Student: The target is a DUF3887 domain-containing protein from Chryseobacterium. What is its binding site like?

Tutor: It is an exposed strand edge running into a loop, with helices alongside. Bear in mind that all the structures and binding effects here come from computation, not measurement.

Student: The target sequence is: MKKYLLILFSIFLLSCSYDKIYENRESDKQDAQKVINKFYFLVKEDNNKKEVFKLFSDRFFKEVGKERFEQILDKTDNDFGKVKDYELTDSWTQIIKGSNPISKYKLSYLVTRDSTQTKEYFRLQKENDSIKIISYRLDFDIIPKK

The starting minibinder, of 92 residues, is: MEKYKVVLKASLILDGDEDPDVKYKYGLVFEGRIYDEDGNLRVKFYIYVYKDGDELKIKLEVIADEIDEEMLEAIKFALNYAKDFAKVQEKN

Modelled complex:
């Protein structure tokens, strides 16, 4: 009876602590920044929409669709101007290694367009060893006309 | 000259996963806030553009104790902006 309890307790202890959690490592931030740097490089060019789409997860297009997203990008350029510069203002990363590995990235940017600035937020996730954008948010102020 | 300060944030939330704050599958969410001269929040509203089958629809949520004509005009401006944005997304 007691030896079985000790064996069970030992087995339980050996099955603990399989996951490692890395949060806010500089190298993880830089990995995500490379994707976003390419995003902003490509969106400055008129004919690179297919290359832009490759930075995004297929899941991103399930609800939006590529054609609709292209129209949104064009509308954004028309309403707010093309991207001139961008600056990382906040980041968060979490890498969990173990039986169910997860790699999550959140990056926030202040983006300078013609005479307007926007706040742009990206969520990224690793899929098959490739970091893909799964969420894009653009915040801007709309001033009522009068 | 305006009695109220209007802060309208348009958030283009393009998400591959359902947003926990938004139950509908949206391409666009707009958030509006109206402050009085003293900086008090008087109106908060949300405009959601979402798909229902093959049709795009708009949902408006308003949180306020009362709405005067100037506040209503600001909300109407935001609705018209959202409709214009949604028309860009309607066709092939």
């Amino acid at each position: 009876m007691k030896k079985y309890l000790l064996i069970l307790f030992s087995i339980f202890l050996l099955s603990c602590s399989y996951d490692k959690i890395y949060e806010n490592r500089e190298s993880d931030k830089q990995d995500a920044q490379k994707v976003i740097n390419k995003f902003y490089f490509l969106v400055k060019e008129d004919n690179n929409k297919k290359e832009v789409f490759k930075l995004f997860s297929d899941r991103f297009f399930k609800e939006v669709g590529k054609e609709r997203f292209e129209q949104i990008l064009d509308k954004t350029d028309n309403d707010f101007g093309k991207v001139k510069d961008y600056e990382l203002t906040d980041s968060w990363t979490q890498i969990i290694k173990g039986s169910n590995p997860i790699s999550k990235y959140k990056l926030s940017y202040l983006v300078t367009r013609d005479s307007t600035q926007t706040k742009e937020y990206f969520r990224l996730q690793k899929e098959n060893d490739s970091i893909k954008i799964i969420s894009y948010r653009l915040d801007f102020d709309i001033i009522p006309k009068k | 000259m305006e009695k109220y300060k209007v802060v309208l944030k348009a958030s283009l939330i393009l998400d591959g996963d359902e947003d926990p704050d938004v139950k509908y599958k949206y391409g666009l969410v707009f958030e509006g806030r109206i402050y009085d001269e003293d900086g008090n929040l008087r109106v908060k509203f949300y405009i959601y553009v979402y798909k229902d089958g093959d049709e795009l629809k708009i949902k408006l949520e308003v949180i306020a104790d009362e709405i005067d004509e100037e506040m209503l005009e600001a909300i109407k401006f935001a609705l018209n902006y959202a409709k214009d944005f949604a028309k860009v997304q309607e066709k092939n």

How do they meet?

Tutor: The binder's first strand pairs with the target backbone from I134 to I142, and its helix lies against target residues including Q71, K75 and F140. Each trial mutates the best binder so far, called the parent, and is compared with it.

Student: What does V88E do in the binder's helix?

Tutor: V88 rests against the target's Q71. Predicted binding is about the same with glutamate, so the parent stays. E88 lies against target K75 instead, but the opposite charges bring no evident gain.

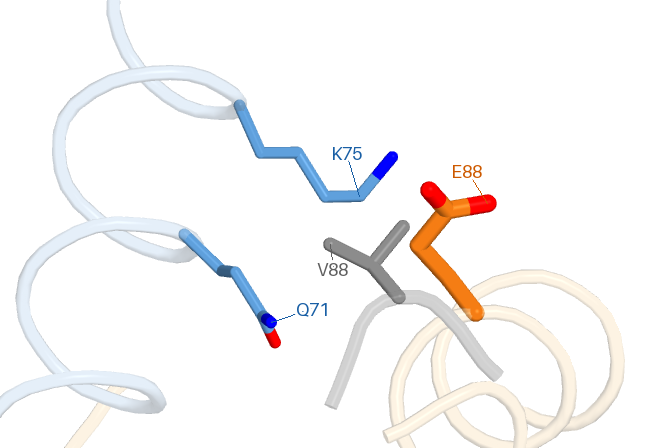
V88E beside target Q71 and K75, with the old side chain gray, the new one orange and target residues blue. The close-ups each come from a single predicted structure, whose polar contacts are dashed; the text follows the consensus of the predictions, so the two can differ.

Student: And A10K, in the first strand?

Tutor: A10 shares a backbone hydrogen bond with target F140 and nestles against F140 and I142. The mutation is computed to be unfavorable, and no reliable pose emerges. A long, charged lysine probably fits poorly among those hydrophobic groups.

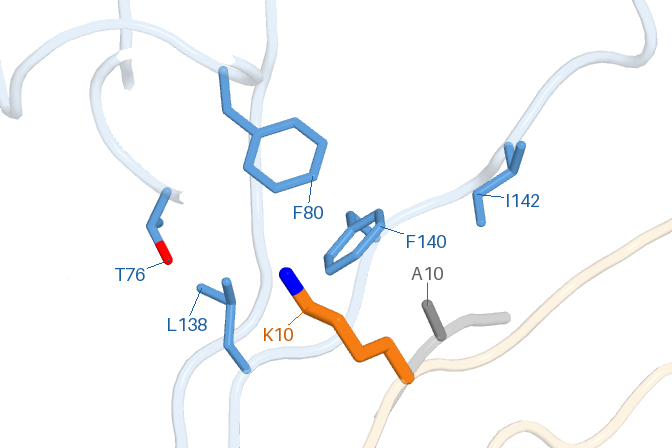
A10K laid onto the parent's pose, near target L138, F140 and I142.

Student: What about A10S together with D17N?

Tutor: A10 has those same contacts, while D17, in a binder loop, forms a salt bridge with target R59. Predicted binding is weaker, and the binder's placement is uncertain. Burying a hydroxyl or removing the charge could each be costly, and this trial cannot separate them.

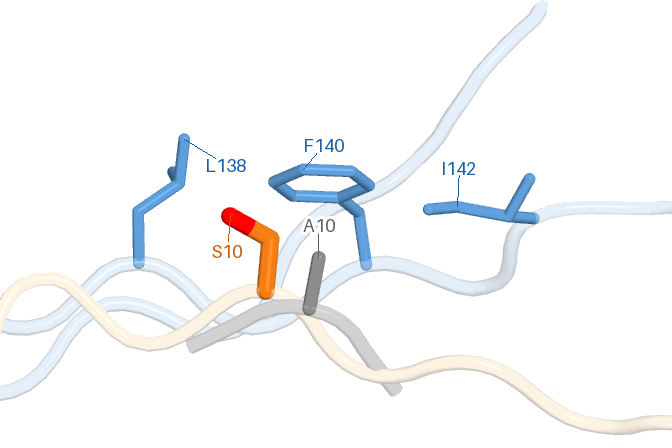
A10S laid onto the parent's pose, near target L138, F140 and I142.

Student: How does Y81H fare?

Tutor: From the helix, Y81 hydrogen-bonds to target D79 and leans on F140 and I142. Histidine is predicted to be harmless, though it is not kept. H81 only grazes target I142, and binder F77 loses its contact there, so these helix contacts seem dispensable.

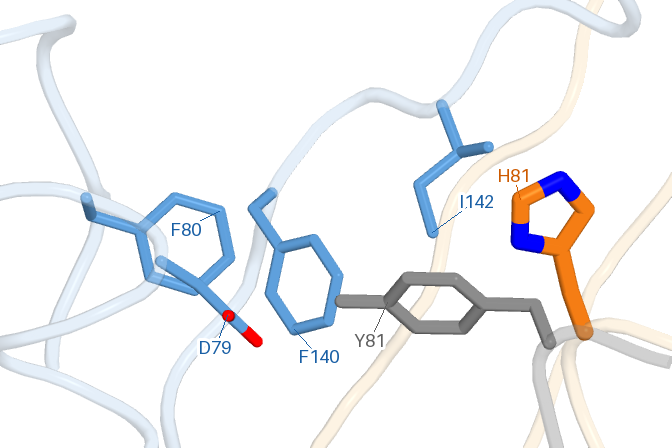
Y81H with target D79, F80, F140 and I142.

Student: Suppose K25N and F77L come together?

Tutor: K25, in a loop, has no steady partner, whereas F77, in the helix, covers the target's I142 through K145. Predicted binding hardly changes, and the parent stands. N25 just brushes target E63, and L77 target P144, suggesting that the broad aromatic contact contributes little.

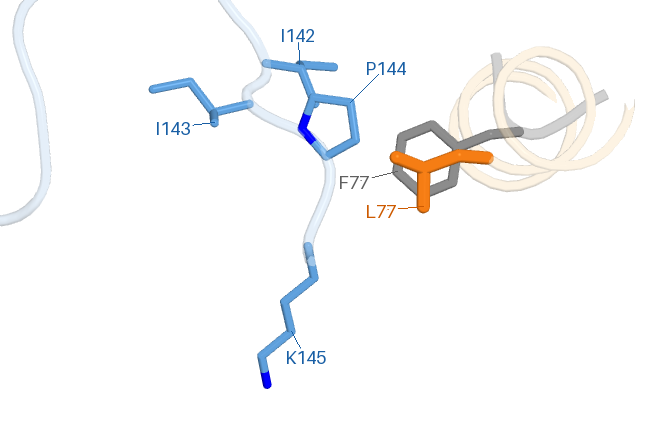
F77L with target I142, I143, P144 and K145.

Student: What happens with L12V and G27A?

Tutor: L12 pairs its backbone with target L138, and G27, in the second strand, scarcely reaches target R68. Predicted binding is much stronger, and this becomes the parent. V12 keeps the backbone bond and adds packing against target F140, while binder L14 gains a backbone hydrogen bond to target S135. A27 makes no steady contact. Valine's branched shape suits a strand, and alanine may stiffen the sheet, but this trial alone credits neither.

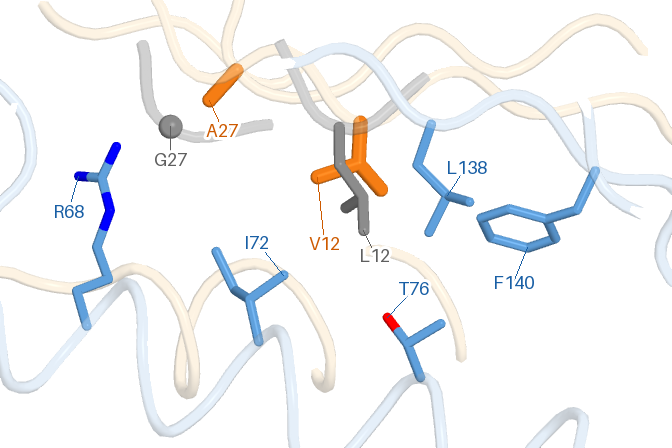
L12V and G27A with target R68, I72, L138 and F140.

Student: From that parent, what about L14F with F85Q?

Tutor: L14, in the first strand, sits in a hydrophobic pocket of target F60, V64, F69, I72 and Y136. F85, in the helix, touches target K75 and F140. The pair is predicted to be very harmful. F14 keeps the pocket contacts, but Q85 loses F140, and binder L8 and Q89 lose target P144 and R68, respectively. Crowding in the pocket, lost aromatic packing or both may be responsible.

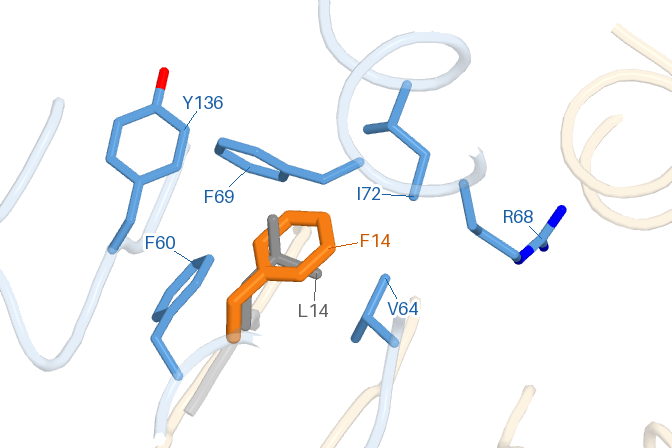
L14F among target F60, V64, F69, I72 and Y136.

Student: And L14E with D84Y?

Tutor: L14 fills that pocket, while D84, in the helix, only skims target K75. This combination is computed to be strongly unfavorable, with no dependable pose. Burying a negative charge among hydrophobic side chains is the likeliest problem, although D84Y may contribute.

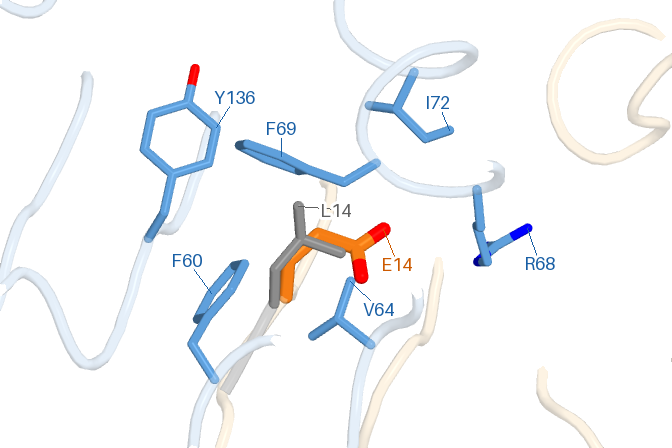
L14E with target F60, V64, F69, I72 and Y136.

Student: What if V12L restores the leucine while A27 stays?

Tutor: V12 has its backbone bond to target L138 and its packing against F140. With leucine, predicted binding is weaker, so valine stays. L12 touches target I72 and Y136 instead and loses the backbone bond, while binder Q89 loses contact with I72. Valine itself therefore seems to matter, perhaps because a shorter side chain lets the strands pair closely.

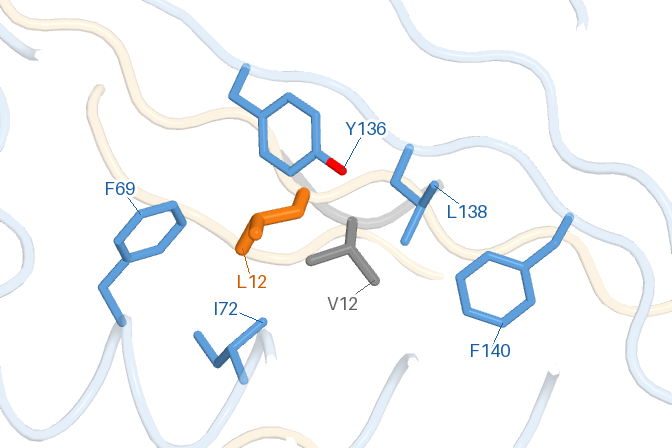
V12L with target I72, Y136, L138 and F140.

Student: How about I13D and E18I?

Tutor: I13, in the first strand, lies along target R137, and E18, in a loop, sits near the like-charged target E63. Together the mutations are predicted to be very harmful. D13 still touches R137, without a salt bridge, and I18 has no steady contact. Both changes look sensible by charge, but aspartate is a poor strand former and offers less nonpolar surface, which may outweigh that.

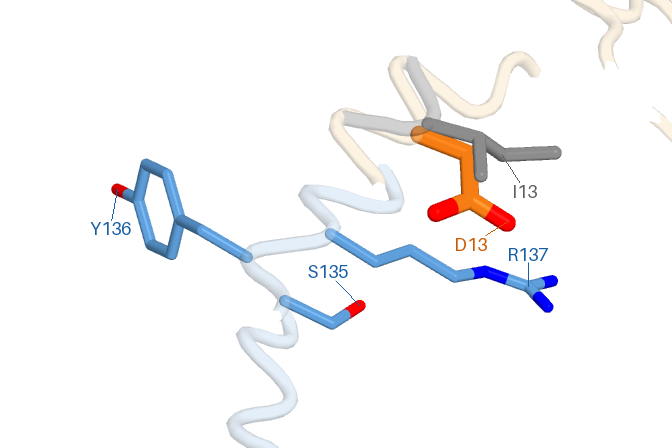
I13D with target S135, Y136 and R137.

Student: And I13V with V88N?

Tutor: I13 rests on target R137, and in this parent V88 touches target Q71, I72 and K75. Predicted binding is much weaker. V13 still meets R137, but N88 only brushes Q71 and K75. Both mutations trim nonpolar surface, and asparagine suits helices poorly, so either could be at fault.

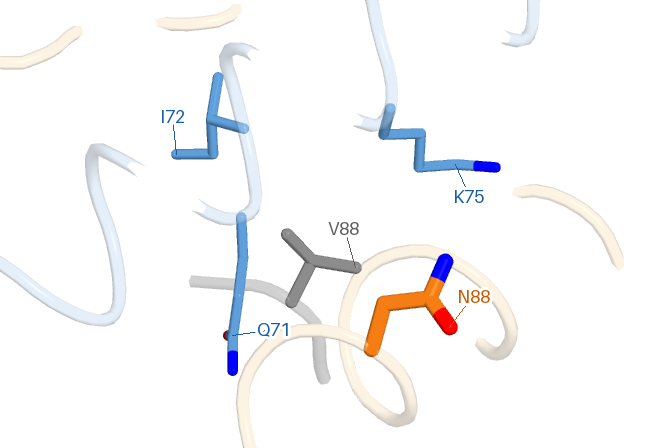
V88N with target Q71, I72 and K75.

Student: What comes of pairing L14Y with K91Y?

Tutor: L14 occupies the hydrophobic pocket, and K91, in the loop at the binder's end, lightly touches target K62 and R68. The pair is computed to be strongly unfavorable. The binder cannot be placed reliably, so its new contacts are unknown. A bulky ring bearing a hydroxyl may not fit the pocket, but this trial cannot rule out K91Y.

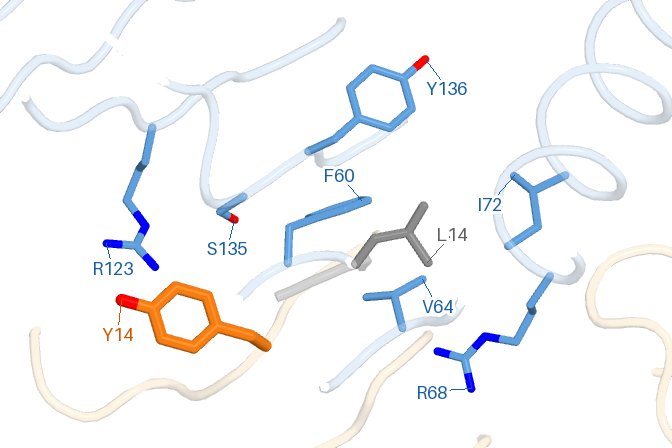
L14Y laid onto the parent's pose, near target F60, V64, I72 and Y136.

Student: What does F30I do in the second strand?

Tutor: F30 contacts target I142. The mutation is computed to be favorable and joins L12V and G27A in the parent. I30 still meets I142, and binder F85 gains contact with target I72. Hydrogen bonds from binder S11, L14 and Y81 to target R137, S135 and D79, respectively, disappear. The contacts do not readily explain the gain, though isoleucine may suit the strand better.

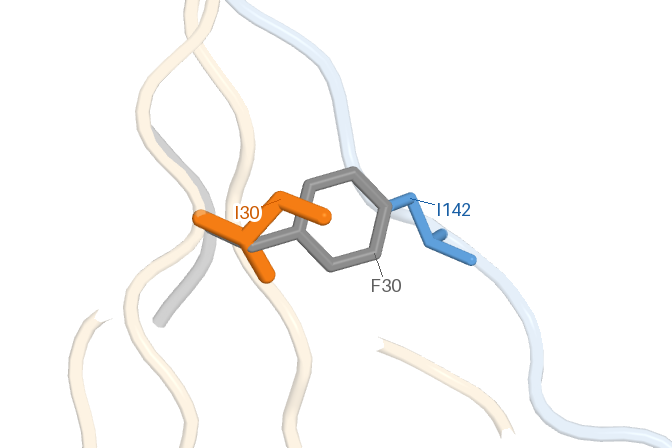
F30I beside target I142.

Student: On this parent, how does V88Y fare?

Tutor: Here V88 touches target Q71. Tyrosine is predicted to be harmless but no improvement, so valine stays. Y88 reaches target Q71 and K75, and binder Q89 and N92 pick up target I72 and Q71, while binder K25 loses a salt bridge to target E63. Extra contact at this end of the helix apparently buys little.

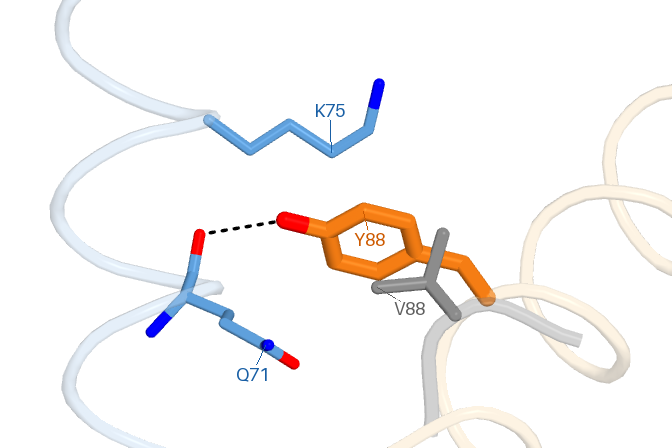
V88Y with target Q71 and K75.

Student: What about K91Y alone?

Tutor: In this parent, K91 only grazes target E67. The mutation leaves predicted binding much as it is and is not kept. Y91 finds no steady partner on the target. That points to L14Y as the likely cause of the loss when the two come together, although the parent differs.

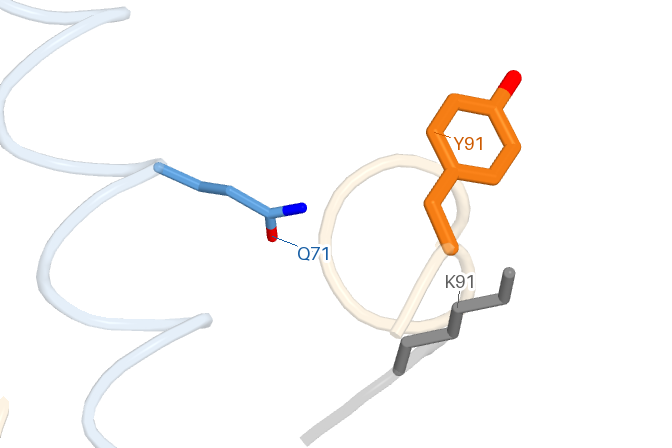
K91Y near target Q71, with the parent laid onto the variant's pose.

Student: And L14F by itself?

Tutor: L14 is still surrounded by target F60, V64, F69, I72 and Y136. Phenylalanine is predicted to be harmful, so leucine stays. F14 keeps those contacts and adds target R68 and a backbone hydrogen bond to S135, but binder V12 loses target I72. More contacts need not mean a better fit, and the larger ring may disturb the packing nearby. The greater loss alongside F85Q, on an earlier parent, suggests that F85Q carries its own cost.

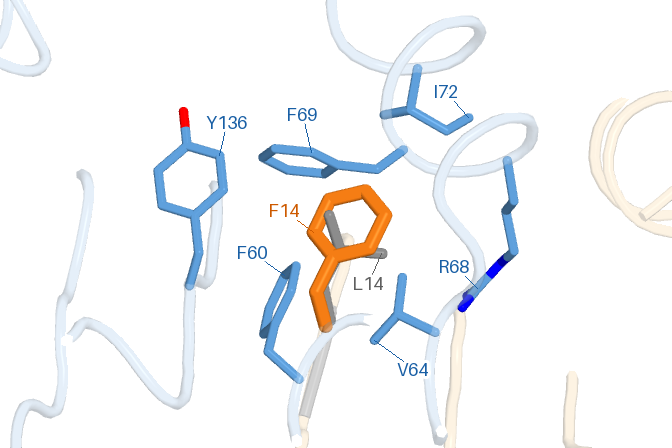
L14F among target F60, V64, R68, F69, I72 and Y136.

Student: What does Y4Q do?

Tutor: Y4 lies in the loop before the binder's first strand, with no lasting target contact. The change is computed to be neutral, and the parent stands. Q4 does not engage the target either, probably because it lies outside the interface.

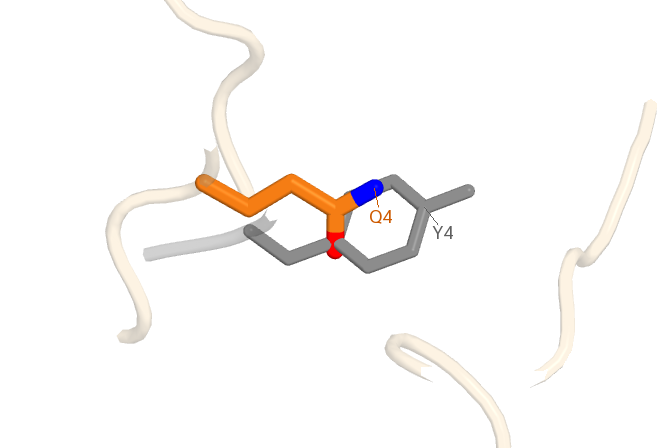
Y4Q, with no target residue near enough to be drawn.

Student: How about K91D?

Tutor: K91 has just its glancing contact with target E67. Reversing the charge is predicted to be harmless, with no gain to carry forward. D91 makes no steady contact, and binder F85 loses target I72. As with tyrosine, this position seems too peripheral to matter much.

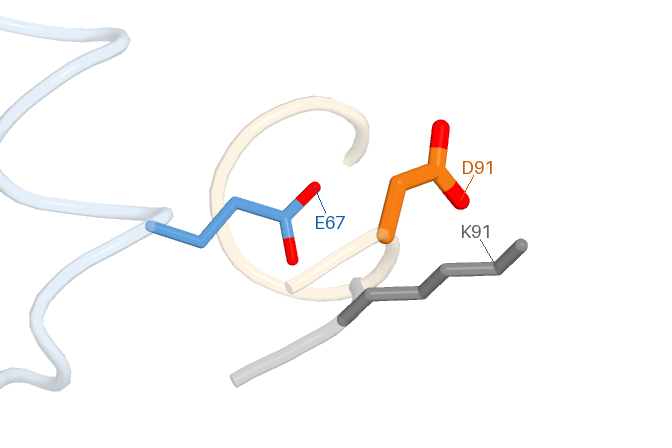
K91D near target E67.

Student: And Q89E, in the helix?

Tutor: Q89 lies against target R68 and hydrogen-bonds to it. Predicted binding is essentially unchanged, so glutamine stays. E89 keeps the packing and forms a salt bridge with R68. Binder I13 gains a backbone hydrogen bond to the same arginine, while binder F85 loses target I72. The salt bridge may be worth little more than the hydrogen bond it replaces, since charged groups must shed water to pair.

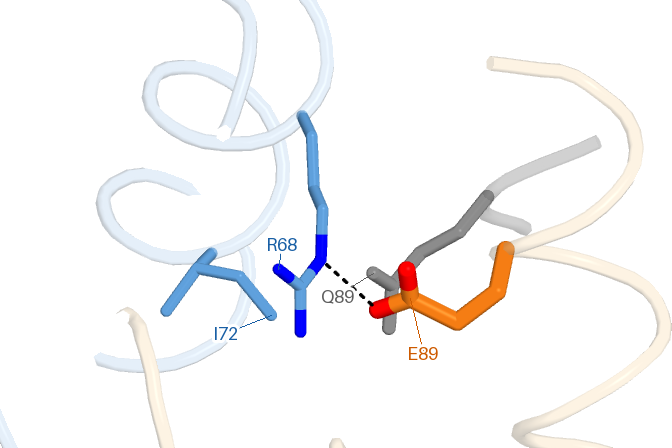
Q89E with target R68 and I72.

Student: Which design is best overall?

Tutor: It is the one carrying L12V, G27A and F30I, whose predicted binding is much stronger than the starting binder's and whose interface is modelled with confidence. Its sequence is: MEKYKVVLKASVILDGDEDPDVKYKYALVIEGRIYDEDGNLRVKFYIYVYKDGDELKIKLEVIADEIDEEMLEAIKFALNYAKDFAKVQEKN

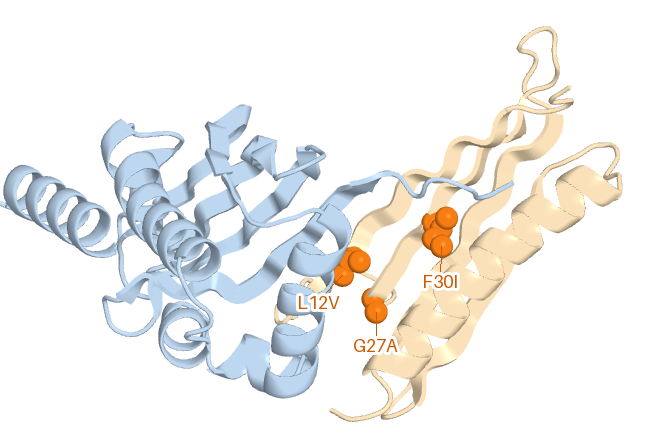
The whole final complex, with the target pale blue, the binder pale orange and the side chains from L12V, G27A and F30I as orange spheres.

Student: So what does this target want from a binder?

Tutor: The predictions favor a binder strand that pairs closely with the target's strand edge, with binder positions 8, 10, 12, 14 and 16 bonding to the backbone of target I142, F140, L138, Y136 and I134, respectively. Along it they favor nonpolar side chains of modest size: alanine at 10 against target F140 and I142, valine at 12 against target I72 and F140, and leucine at 14 in the hydrophobic pocket. In the second strand they prefer isoleucine to phenylalanine at 30, while A27 is kept without separate evidence of its worth.

The best design also retains I13 against target R137, F85 against target I72, and salt bridges from K9, D15 and D17 to target D141, R123 and R59, though no trial isolates these. Binder positions 4, 25, 77, 81, 89 and 91 tolerate the mutations tried, and 88 accepts glutamate or tyrosine. The predictions argue against a long charged residue at 10, leucine at 12 and an aromatic ring at 14. From paired mutations only, they also caution against serine at 10, a charge at 14, a smaller or acidic residue at 13 and glutamine at 85.